The starting design is a 63-residue minibinder, largely helical, with a loop rich in aromatic residues after its first helix. Modelling finds no reliable way to seat it on its target, an Fe-S-cluster oxidoreductase from Criblamydiaceae (the sequence may be a single domain).

Target: MSNSLKVMDDNPWYHKGLRFKCTGCGKCCGGSPGAVWLSKQDVERISKYLHLSENEFLEKYTHRIDGRLSLKEKENYDCILLVDNQCSIYSIKPRQCTTYPFWNHILASKENWEEAKNFCEGINEEAPLISFEEIQKNL

Starting design: NLEKMKKILFNIAVKYVYYKKYGRMSFFYSEKELEKKIKEFKKKLSKKDFEEVMKEAEKVIKQ

Predicted complex (target, then binder):
């Protein structure tokens, strides 16, 4: 029988899809130290959305962590763009935030998915089925 | 048994490798707690088995 390394076979455990729909609850946007890494495209889209030049956006909302560009955090470690427990740029979220919960470490095992399900309101049996192919687009 | 221990280590290791690469945690574990758990498994597993699991976790996260 296969060992623990079988996780990478041709038929991942989530091959039949996973149920998810974001509720906008804001829980993934704060509560602990972290980073929201920004691509050049993220900077372009978000600065336009906020009616700022890219330089104004970079100065006001971003900082570097080990040379990589990230959104700033408030003193309580919430994302700087979290306002009233909601993402103030929800419709144009950074790629990292848009792909949640389809992140490699969450999808690595059924057990890790179940941990995310206990945390995230959007992971539940009533949520629409997201196909394997659609999940793969987020990786 | 051995396969069960490797599976548990793998689940912990992918969280740790992800945290080191990205810094963002969607779970309640801290980096220190993850390191402690990994060290405990390092004592229980052969060097070969431990390294195989850690390499697979790195491979999964770097894809």
């Amino acid at each position: 029988m296969s060992n623990s390394l079988k996780v990478m076979d041709d038929n991942p455990w989530y091959h039949k899809g996973l149920r998810f729909k974001c509720t906008g609850c804001g829980k993934c946007c704060g509560g602990s130290p972290g980073a929201v890494w920004l691509s050049k495209q993220d900077v372009e889209r978000i600065s336009k959305y906020l009616h700022l030049s890219e330089n104004e956006f970079l100065e006001k909302y971003t900082h570097r962590i080990d040379g990589r560009l990230s959104l700033k955090e408030k003193e309580n470690y919430d994302c700087i763009l979290l306002v009233d427990n909601q993402c103030s740029i929800y419709s144009i979220k950074p790629r990292q935030c848009t792909t949640y919960p389809f992140w490699n470490h969450i999808l690595a095992s059924k057990e890790n998915w179940e941990e995310a399900k206990n945390f995230c309101e959007g992971i539940n049996e009533e949520a629409p089925l997201i196909s394997f192919e659609e999940i793969q687009k987020n990786l | 048994n051995l396969e069960k221990m490797k599976k548990i280590l793998f689940n912990i290791a992918v969280k740790y490798v992800y945290y080191k690469k990205y810094g963002r945690m969607s779970f309640f574990y801290s980096e220190k707690e993850l390191e402690k758990k990994i060290k405990e498994f390092k004592k229980k597993l052969s060097k070969k088995d431990f390294e195989e699991v850690m390499k697979e976790a790195e491979k999964v996260i770097k894809q």

Every structure here is a prediction, and every verdict on binding is computed from the predicted interface rather than measured. Each step edits the best binder so far, called the incumbent, and the edits are carried forward only if the variant displaces it.

## Step 1: Lys15Ile and Val60Ala

Lys15Ile trades a charge in the first helix for a branched hydrocarbon, and Val60Ala trims the third helix. Neither original residue has a known partner. The variant is predicted to bind worse than the starting design, which remains the incumbent. Its placement is just as uncertain, so contacts cannot explain the decline.

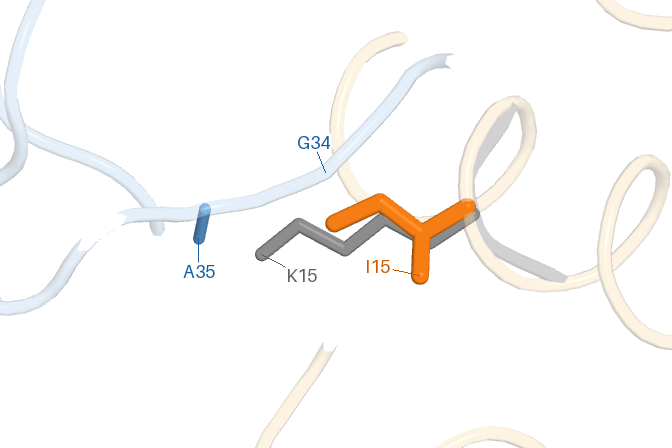
Lys15Ile near target Gly34 and Ala35, with the old side chain gray, the new one orange and target residues blue, as in all close-ups. Each close-up shows one of several predicted models, with close polar atoms joined by dashes; the text follows the consensus of the predictions, so the two can differ.

## Step 2: Phe10Met, Gly23Ser and Glu56Val

Phe10Met replaces a ring in the first helix, Gly23Ser adds a side chain in the loop, and Glu56Val removes a charge from the third helix, all at positions without established contacts. A weaker binder is expected, and no dependable pose appears. Serine restricts the backbone more than glycine does, but its part cannot be separated from the others.

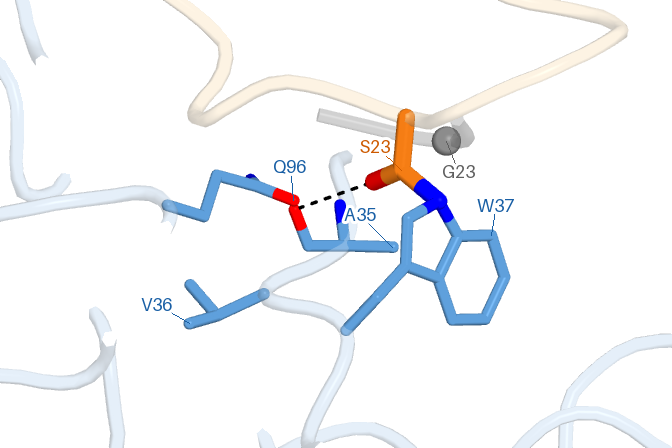
Gly23Ser with target Ala35, Val36, Trp37 and Gln96.

## Step 3: Lys6Glu and Tyr18Arg

In the first helix, whose contacts are undefined, Lys6Glu reverses a charge and Tyr18Arg turns an aromatic residue into a cation. The pair is predicted to bind worse and is dropped. The model still cannot place the binder, leaving the cause open.

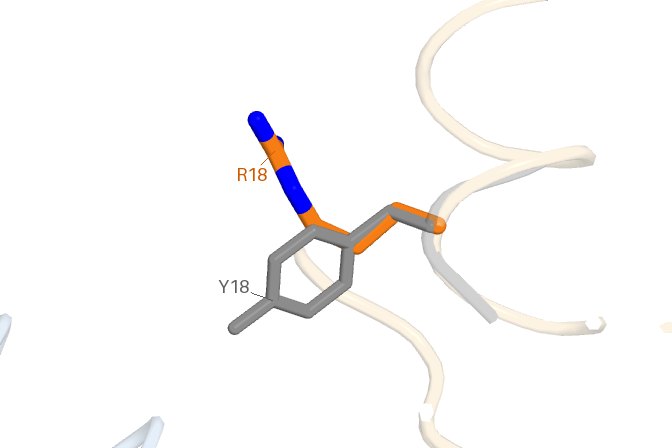
Tyr18Arg, with no target residue close enough to be drawn.

## Step 4: Lys15Asn and Arg24Ile

Lys15Asn in the first helix and Arg24Ile in the loop each remove a positive charge of unknown role. This variant is expected to be a weaker binder than the incumbent. The lost charges may matter, but there is no credible interface in which to check.

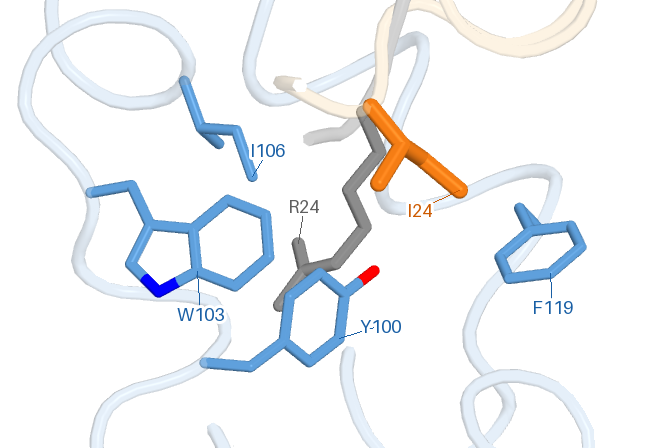
Arg24Ile with target Tyr100, Trp103, Ile106 and Phe119.

## Step 5: Glu3Pro and Lys15Arg

Glu3Pro puts proline near the start of the first helix, while Lys15Arg keeps a charge but spreads it over a guanidinium group. What the old residues touch is unresolved. The prediction is for worse binding, again without a settled pose. Preserving the charge at position 15 does not suffice in this pairing.

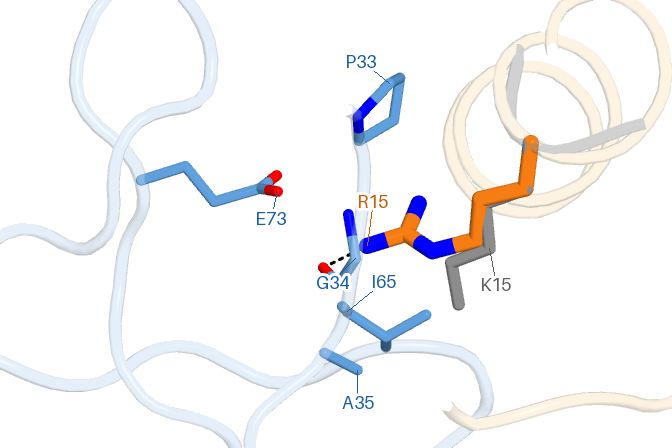
Lys15Arg with target Pro33, Gly34, Ala35, Ile65 and Glu73.

## Step 6: Glu3Tyr, Asn11Tyr and Tyr29Lys

Glu3Tyr and Asn11Tyr add rings to the first helix, and Tyr29Lys takes one from the loop. None of the replaced residues can be assigned a contact. Together the edits are predicted to make a weaker binder. Redistributing aromatic surface in this way yields no recognizable docking site, and the starting design stays.

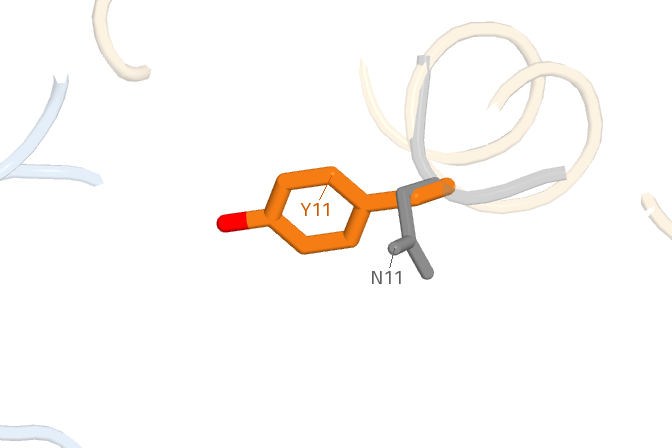
Asn11Tyr, with no target residue within drawing range.

## Step 7: Phe10Met and Val53Tyr

Phe10Met returns, now with Val53Tyr, a substantial enlargement in the third helix. Neither site has an identified target neighbor. The result is predicted to bind worse, and its position stays unclear. Both variants carrying Met10 fall short, though each has other edits that could be responsible.

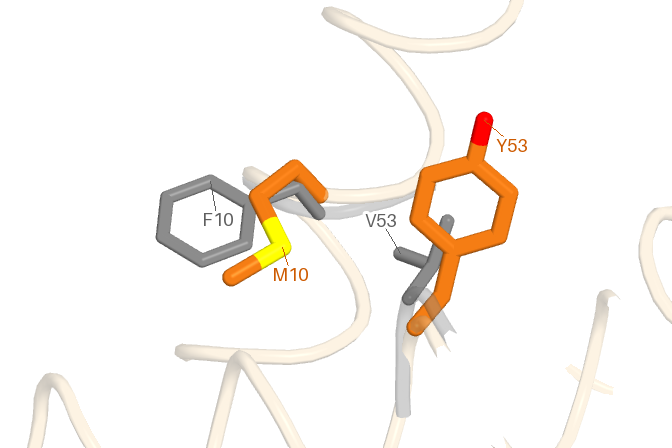
Phe10Met and Val53Tyr, with no target residue near enough to show.

## Step 8: Tyr22Arg and Gln63Glu

Tyr22Arg places a positive charge at the end of the first helix, and Gln63Glu places a negative one at the binder's tail. The old residues have no trustworthy contacts. Compared with the incumbent, this is expected to be a weaker binder. Neither new charge can be tied to a partner, so the reason is unknown.

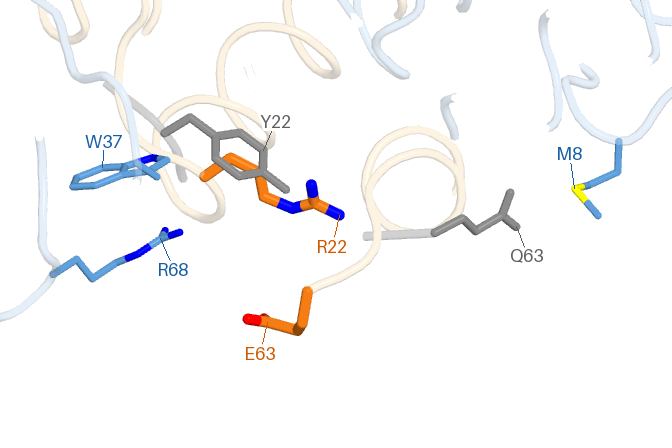
Tyr22Arg and Gln63Glu with target Met8, Trp37 and Arg68.

## Step 9: Tyr18Arg, Tyr29Thr and Gln63Ser

Tyr18Arg and Tyr29Thr strip rings from the first helix and loop, and Gln63Ser shortens the last residue, all without a known interface to disturb. The variant is predicted to bind worse and gains no firm placement. Losing aromatic packing surface is a possible cause, although no edit is tested alone.

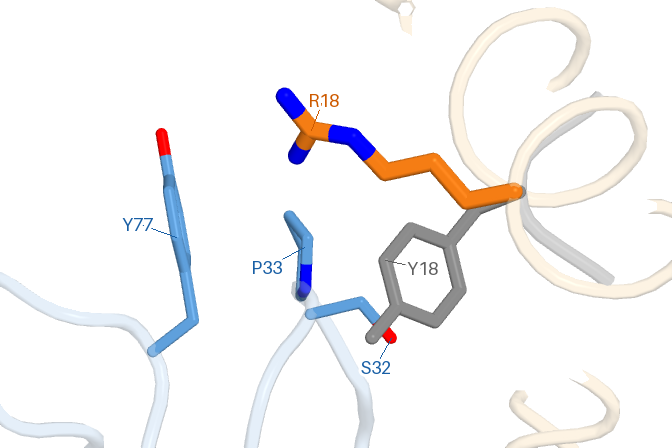
Tyr18Arg with target Ser32, Pro33 and Tyr77.

## Step 10: Asn11Val and Gln63Ser

Asn11Val in the first helix accompanies Gln63Ser at the tail, replacing amides whose partners are undetermined. The expectation is a weaker binder, so neither is kept. Valine lacks side-chain hydrogen bonding and favors helices only modestly, but the uncertain pose cannot show whether that matters.

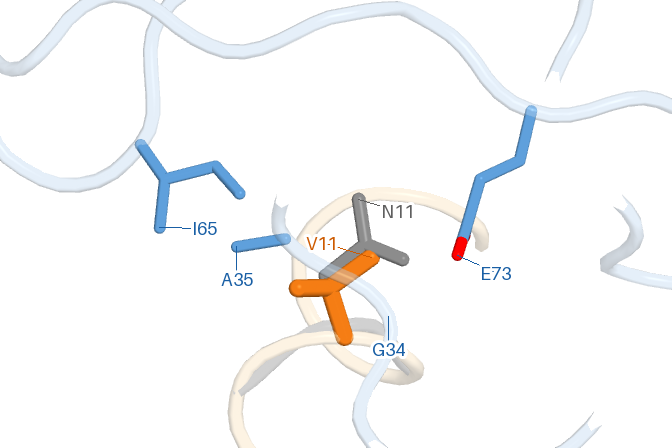
Asn11Val with target Gly34, Ala35, Ile65 and Glu73.

## Step 11: Lys7Arg, Arg24Lys and Phe27Glu

Lys7Arg in the first helix and Arg24Lys in the loop both conserve charge, whereas Phe27Glu turns a hydrophobic loop residue into an acid. The originals have no defined contacts. This combination is predicted to bind worse and remains unplaced. Phe27Glu is the most drastic change chemically, which makes it a suspect without establishing the cause.

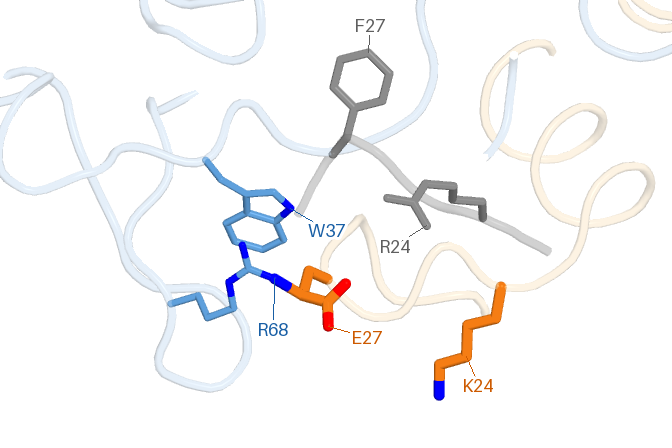
Phe27Glu and Arg24Lys with target Trp37 and Arg68.

## Step 12: Tyr18Trp and Met25Arg

Tyr18Trp enlarges an aromatic side chain in the first helix, and Met25Arg gives the loop a long, charged one. Neither old residue has an assignable partner. The variant is expected to be a stronger binder and becomes the incumbent, carrying both edits forward.

A credible pose now emerges. Trp18 lies against target Trp103 and His105. Arg25 packs against target Cys29, Gly30, Glu73 and Cys79, forms a salt bridge with Glu73, and donates a hydrogen bond to the backbone of Tyr77. The broad indole probably suits the target's ring-bearing patch, while arginine offers methionine's reach with a polar tip that can fix the loop in place. The credit belongs to the pair.

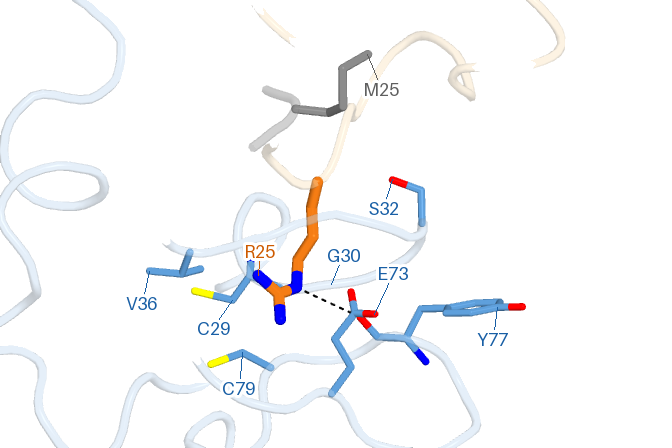
Met25Arg with target Cys29, Gly30, Ser32, Val36, Glu73, Tyr77 and Cys79.

## Step 13: Asn11Ser and Val60Ile

Asn11Ser shortens a first-helix residue that hydrogen-bonds to target Ser109, rests against Asn112 and bonds to it through the binder's backbone. Val60Ile enlarges a third-helix residue that only grazes target Asn104 and Ala108.

Binding is predicted to be far worse, and the edits are discarded. The binder loses its defined placement. Serine may be too short to reproduce asparagine's interactions, a plausible explanation given Val60's marginal role, though crowding by isoleucine is not excluded.

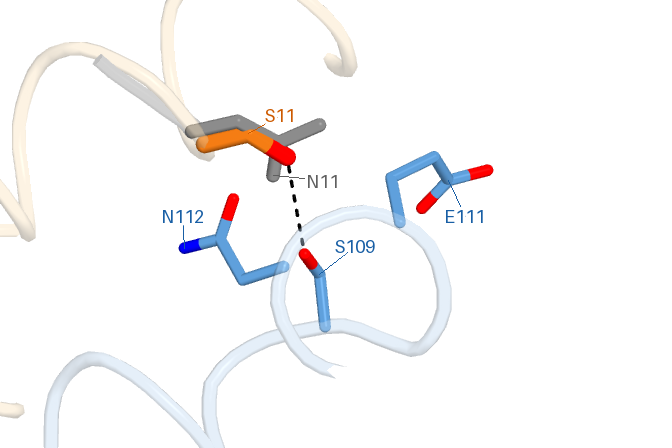
Asn11Ser with target Ser109, Glu111 and Asn112.

## Step 14: Trp18Leu and Arg25Met

Trp18Leu removes the indole that meets target Trp103 and His105. Arg25Met restores the original loop residue in place of the arginine that engages target Glu73, the Tyr77 backbone and the surface around Cys29 and Cys79.

The outcome is expected to be a much weaker binder, with no reliable pose, and the incumbent stands. Leucine offers less flat surface, and methionine cannot form the salt bridge. This supports the importance of the Trp18 and Arg25 pair without revealing which matters more.

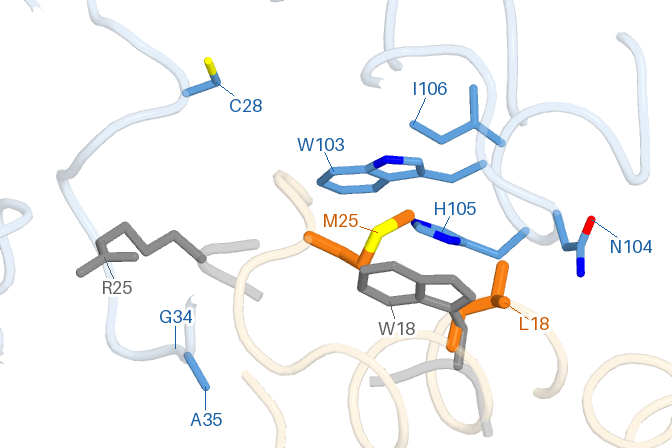
Arg25Met and Trp18Leu with target Cys28, Gly34, Ala35, Trp103, Asn104, His105 and Ile106.

## Step 15: Lys7Arg, Tyr22Asn and Ser26Gly

Lys7Arg alters a first-helix residue that forms a salt bridge with target Glu111. Tyr22Asn shrinks the residue ending that helix, whose backbone hydrogen-bonds to target Trp37. Ser26Gly removes a loop side chain that merely brushes target Ser32 and Pro33.

This variant is predicted to bind far better, and all three edits pass into the new incumbent. Arg7 keeps the salt bridge, Asn22 keeps the backbone bond, and Gly26 lightly touches target Cys28, Tyr100 and Trp103. The notable changes lie elsewhere. As the pose shifts, binder Phe28 leaves target Ala116, while Arg25 gains hydrogen bonds to the backbones of target Ser32 and Gly34, plus a backbone-to-backbone bond with Ala35.

Glycine's flexibility and the smaller residue at position 22 may let the loop settle more closely around Arg25. No edit is isolated, but the step suggests that substitutions can help by repositioning an existing anchor.

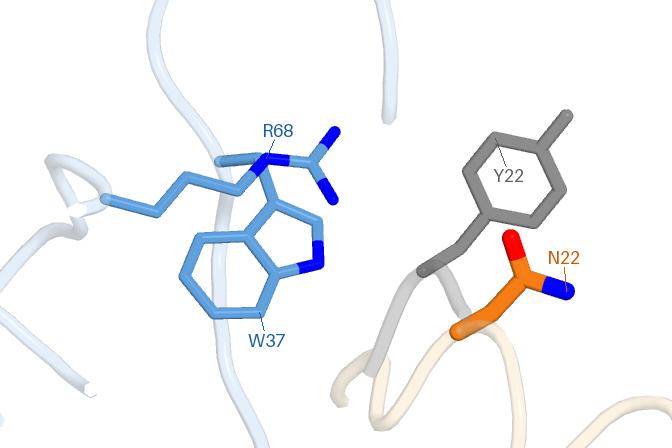
Tyr22Asn with target Trp37 and Arg68.

## Step 16: Val14Thr, Arg24Pro and Phe28Pro

Val14Thr adds a hydroxyl where the first helix meets target Ala108. In the loop, Arg24Pro replaces a residue lying against target Gln96 and Trp103, and Phe28Pro replaces one nestled against target Lys27, Cys28 and Phe119.

A far weaker binder is expected, and the incumbent is retained. The model no longer settles on a pose. The prolines remove large packing surfaces and constrain the backbone, so they probably disturb both the loop's contacts and its shape, although the threonine may contribute.

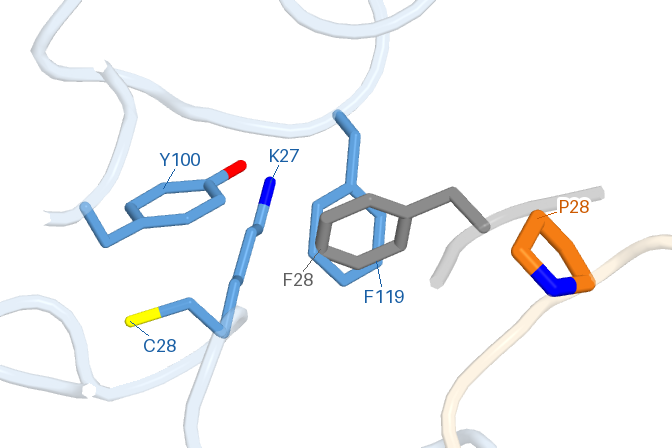
Phe28Pro with target Lys27, Cys28, Tyr100 and Phe119.

## Step 17: Asn11Tyr, Lys15Pro and Arg25Gln

Asn11Tyr puts a bulky ring where the binder meets target Ser109 and Asn112. Lys15Pro replaces the salt-bridge partner of target Glu115. Arg25Gln shortens and neutralizes the residue that pairs with target Glu73 and bonds to the backbones of Ser32, Gly34, Ala35 and Tyr77.

The variant is predicted to bind much worse and is set aside. No convincing placement survives. Any of the edits could be responsible: tyrosine may crowd a polar site, proline tends to break a helix, and glutamine lacks arginine's reach and charge.

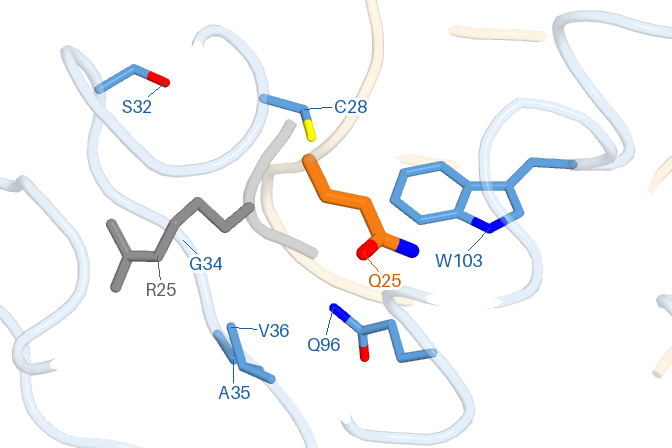
Arg25Gln with target Cys28, Ser32, Gly34, Ala35, Val36, Gln96 and Trp103.

## Step 18: Val14Thr and Arg24Pro

Val14Thr and Arg24Pro recur, this time with Phe28 intact. In the incumbent, Val14 contacts target Ala108, and Arg24 lies along target Gln96 and Trp103.

This too is expected to be a far weaker binder, so the incumbent holds, but the pose remains defined. Thr14 keeps the Ala108 contact and adds a hydrogen bond to target Asn112, while Pro24 only skims target Gly34. Binder Phe27 gains contact with target Ala116. However, Asn11 loses its backbone bond to Asn112, and Arg25 loses its bonds to the Ser32 and Ala35 backbones.

Proline likely sacrifices packing and distorts the neighboring anchor, while threonine may disturb Asn11. The new hydrogen bond does not compensate. Since step 16 differs only by Phe28Pro and has no defined pose, Phe28 appears to help hold the loop in position.

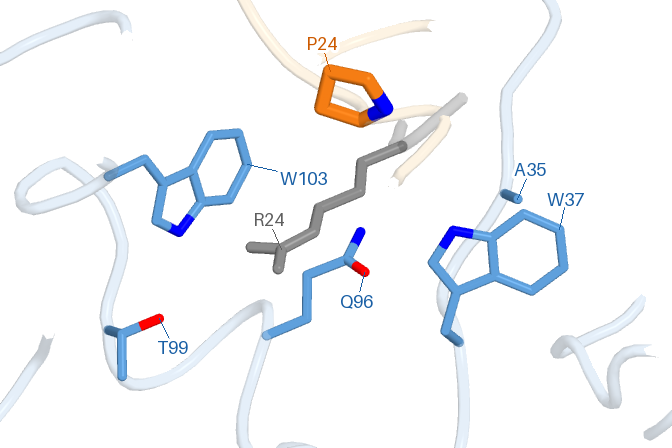
Arg24Pro with target Ala35, Trp37, Gln96, Thr99 and Trp103.

## The resulting design

The best design comes from step 15 and carries Lys7Arg, Tyr18Trp, Tyr22Asn, Met25Arg and Ser26Gly. It has a confidently modelled interface and is predicted to bind far better than the starting design.

Final design: NLEKMKRILFNIAVKYVWYKKNGRRGFFYSEKELEKKIKEFKKKLSKKDFEEVMKEAEKVIKQ

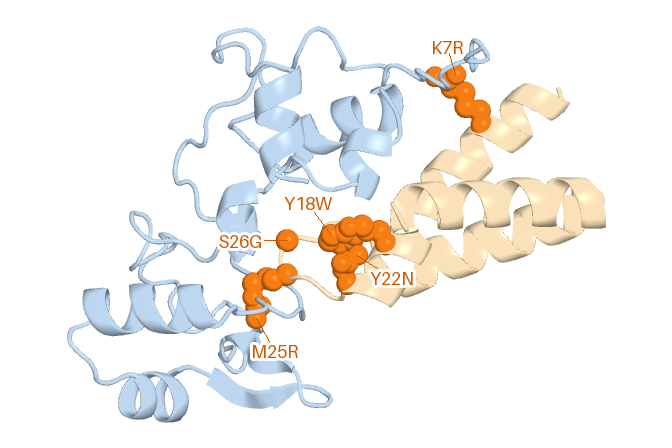
The whole final complex, with the target pale blue, the binder pale orange and side chains that differ from the start shown as orange spheres.

Along the binder's first helix, the predictions favor positive charges at positions 7 and 15, facing target Glu111 and Glu115, and asparagine at 11 for Ser109 and Asn112. Hydrophobic Phe10 and Val14 cover target Ala108, and a large aromatic at 18 meets Trp103 and His105. From the third helix, Ile61 adds packing against target Asn104 and His105.

In the loop, the predictions favor arginine at 25, long enough to pack between the target's loops while pairing with Glu73 and bonding to backbone groups. Around it they favor small residues at 22, 23 and 26, with Asn22 and Gly23 using their backbones to bond to target Trp37 and Ala35. Arg24 supplies a long side chain against target Gln96 and Trp103. The binder's aromatics complete the surface: Phe27 meets target His105, Phe28 and Tyr29 meet Phe119, and Tyr29 also hydrogen-bonds to Glu115.

Because the edits come in groups, these preferences are inferences. The predictions argue against shrinking Trp18, neutralizing Arg25, replacing Asn11, or putting proline in the middle of the first helix or in the binding loop.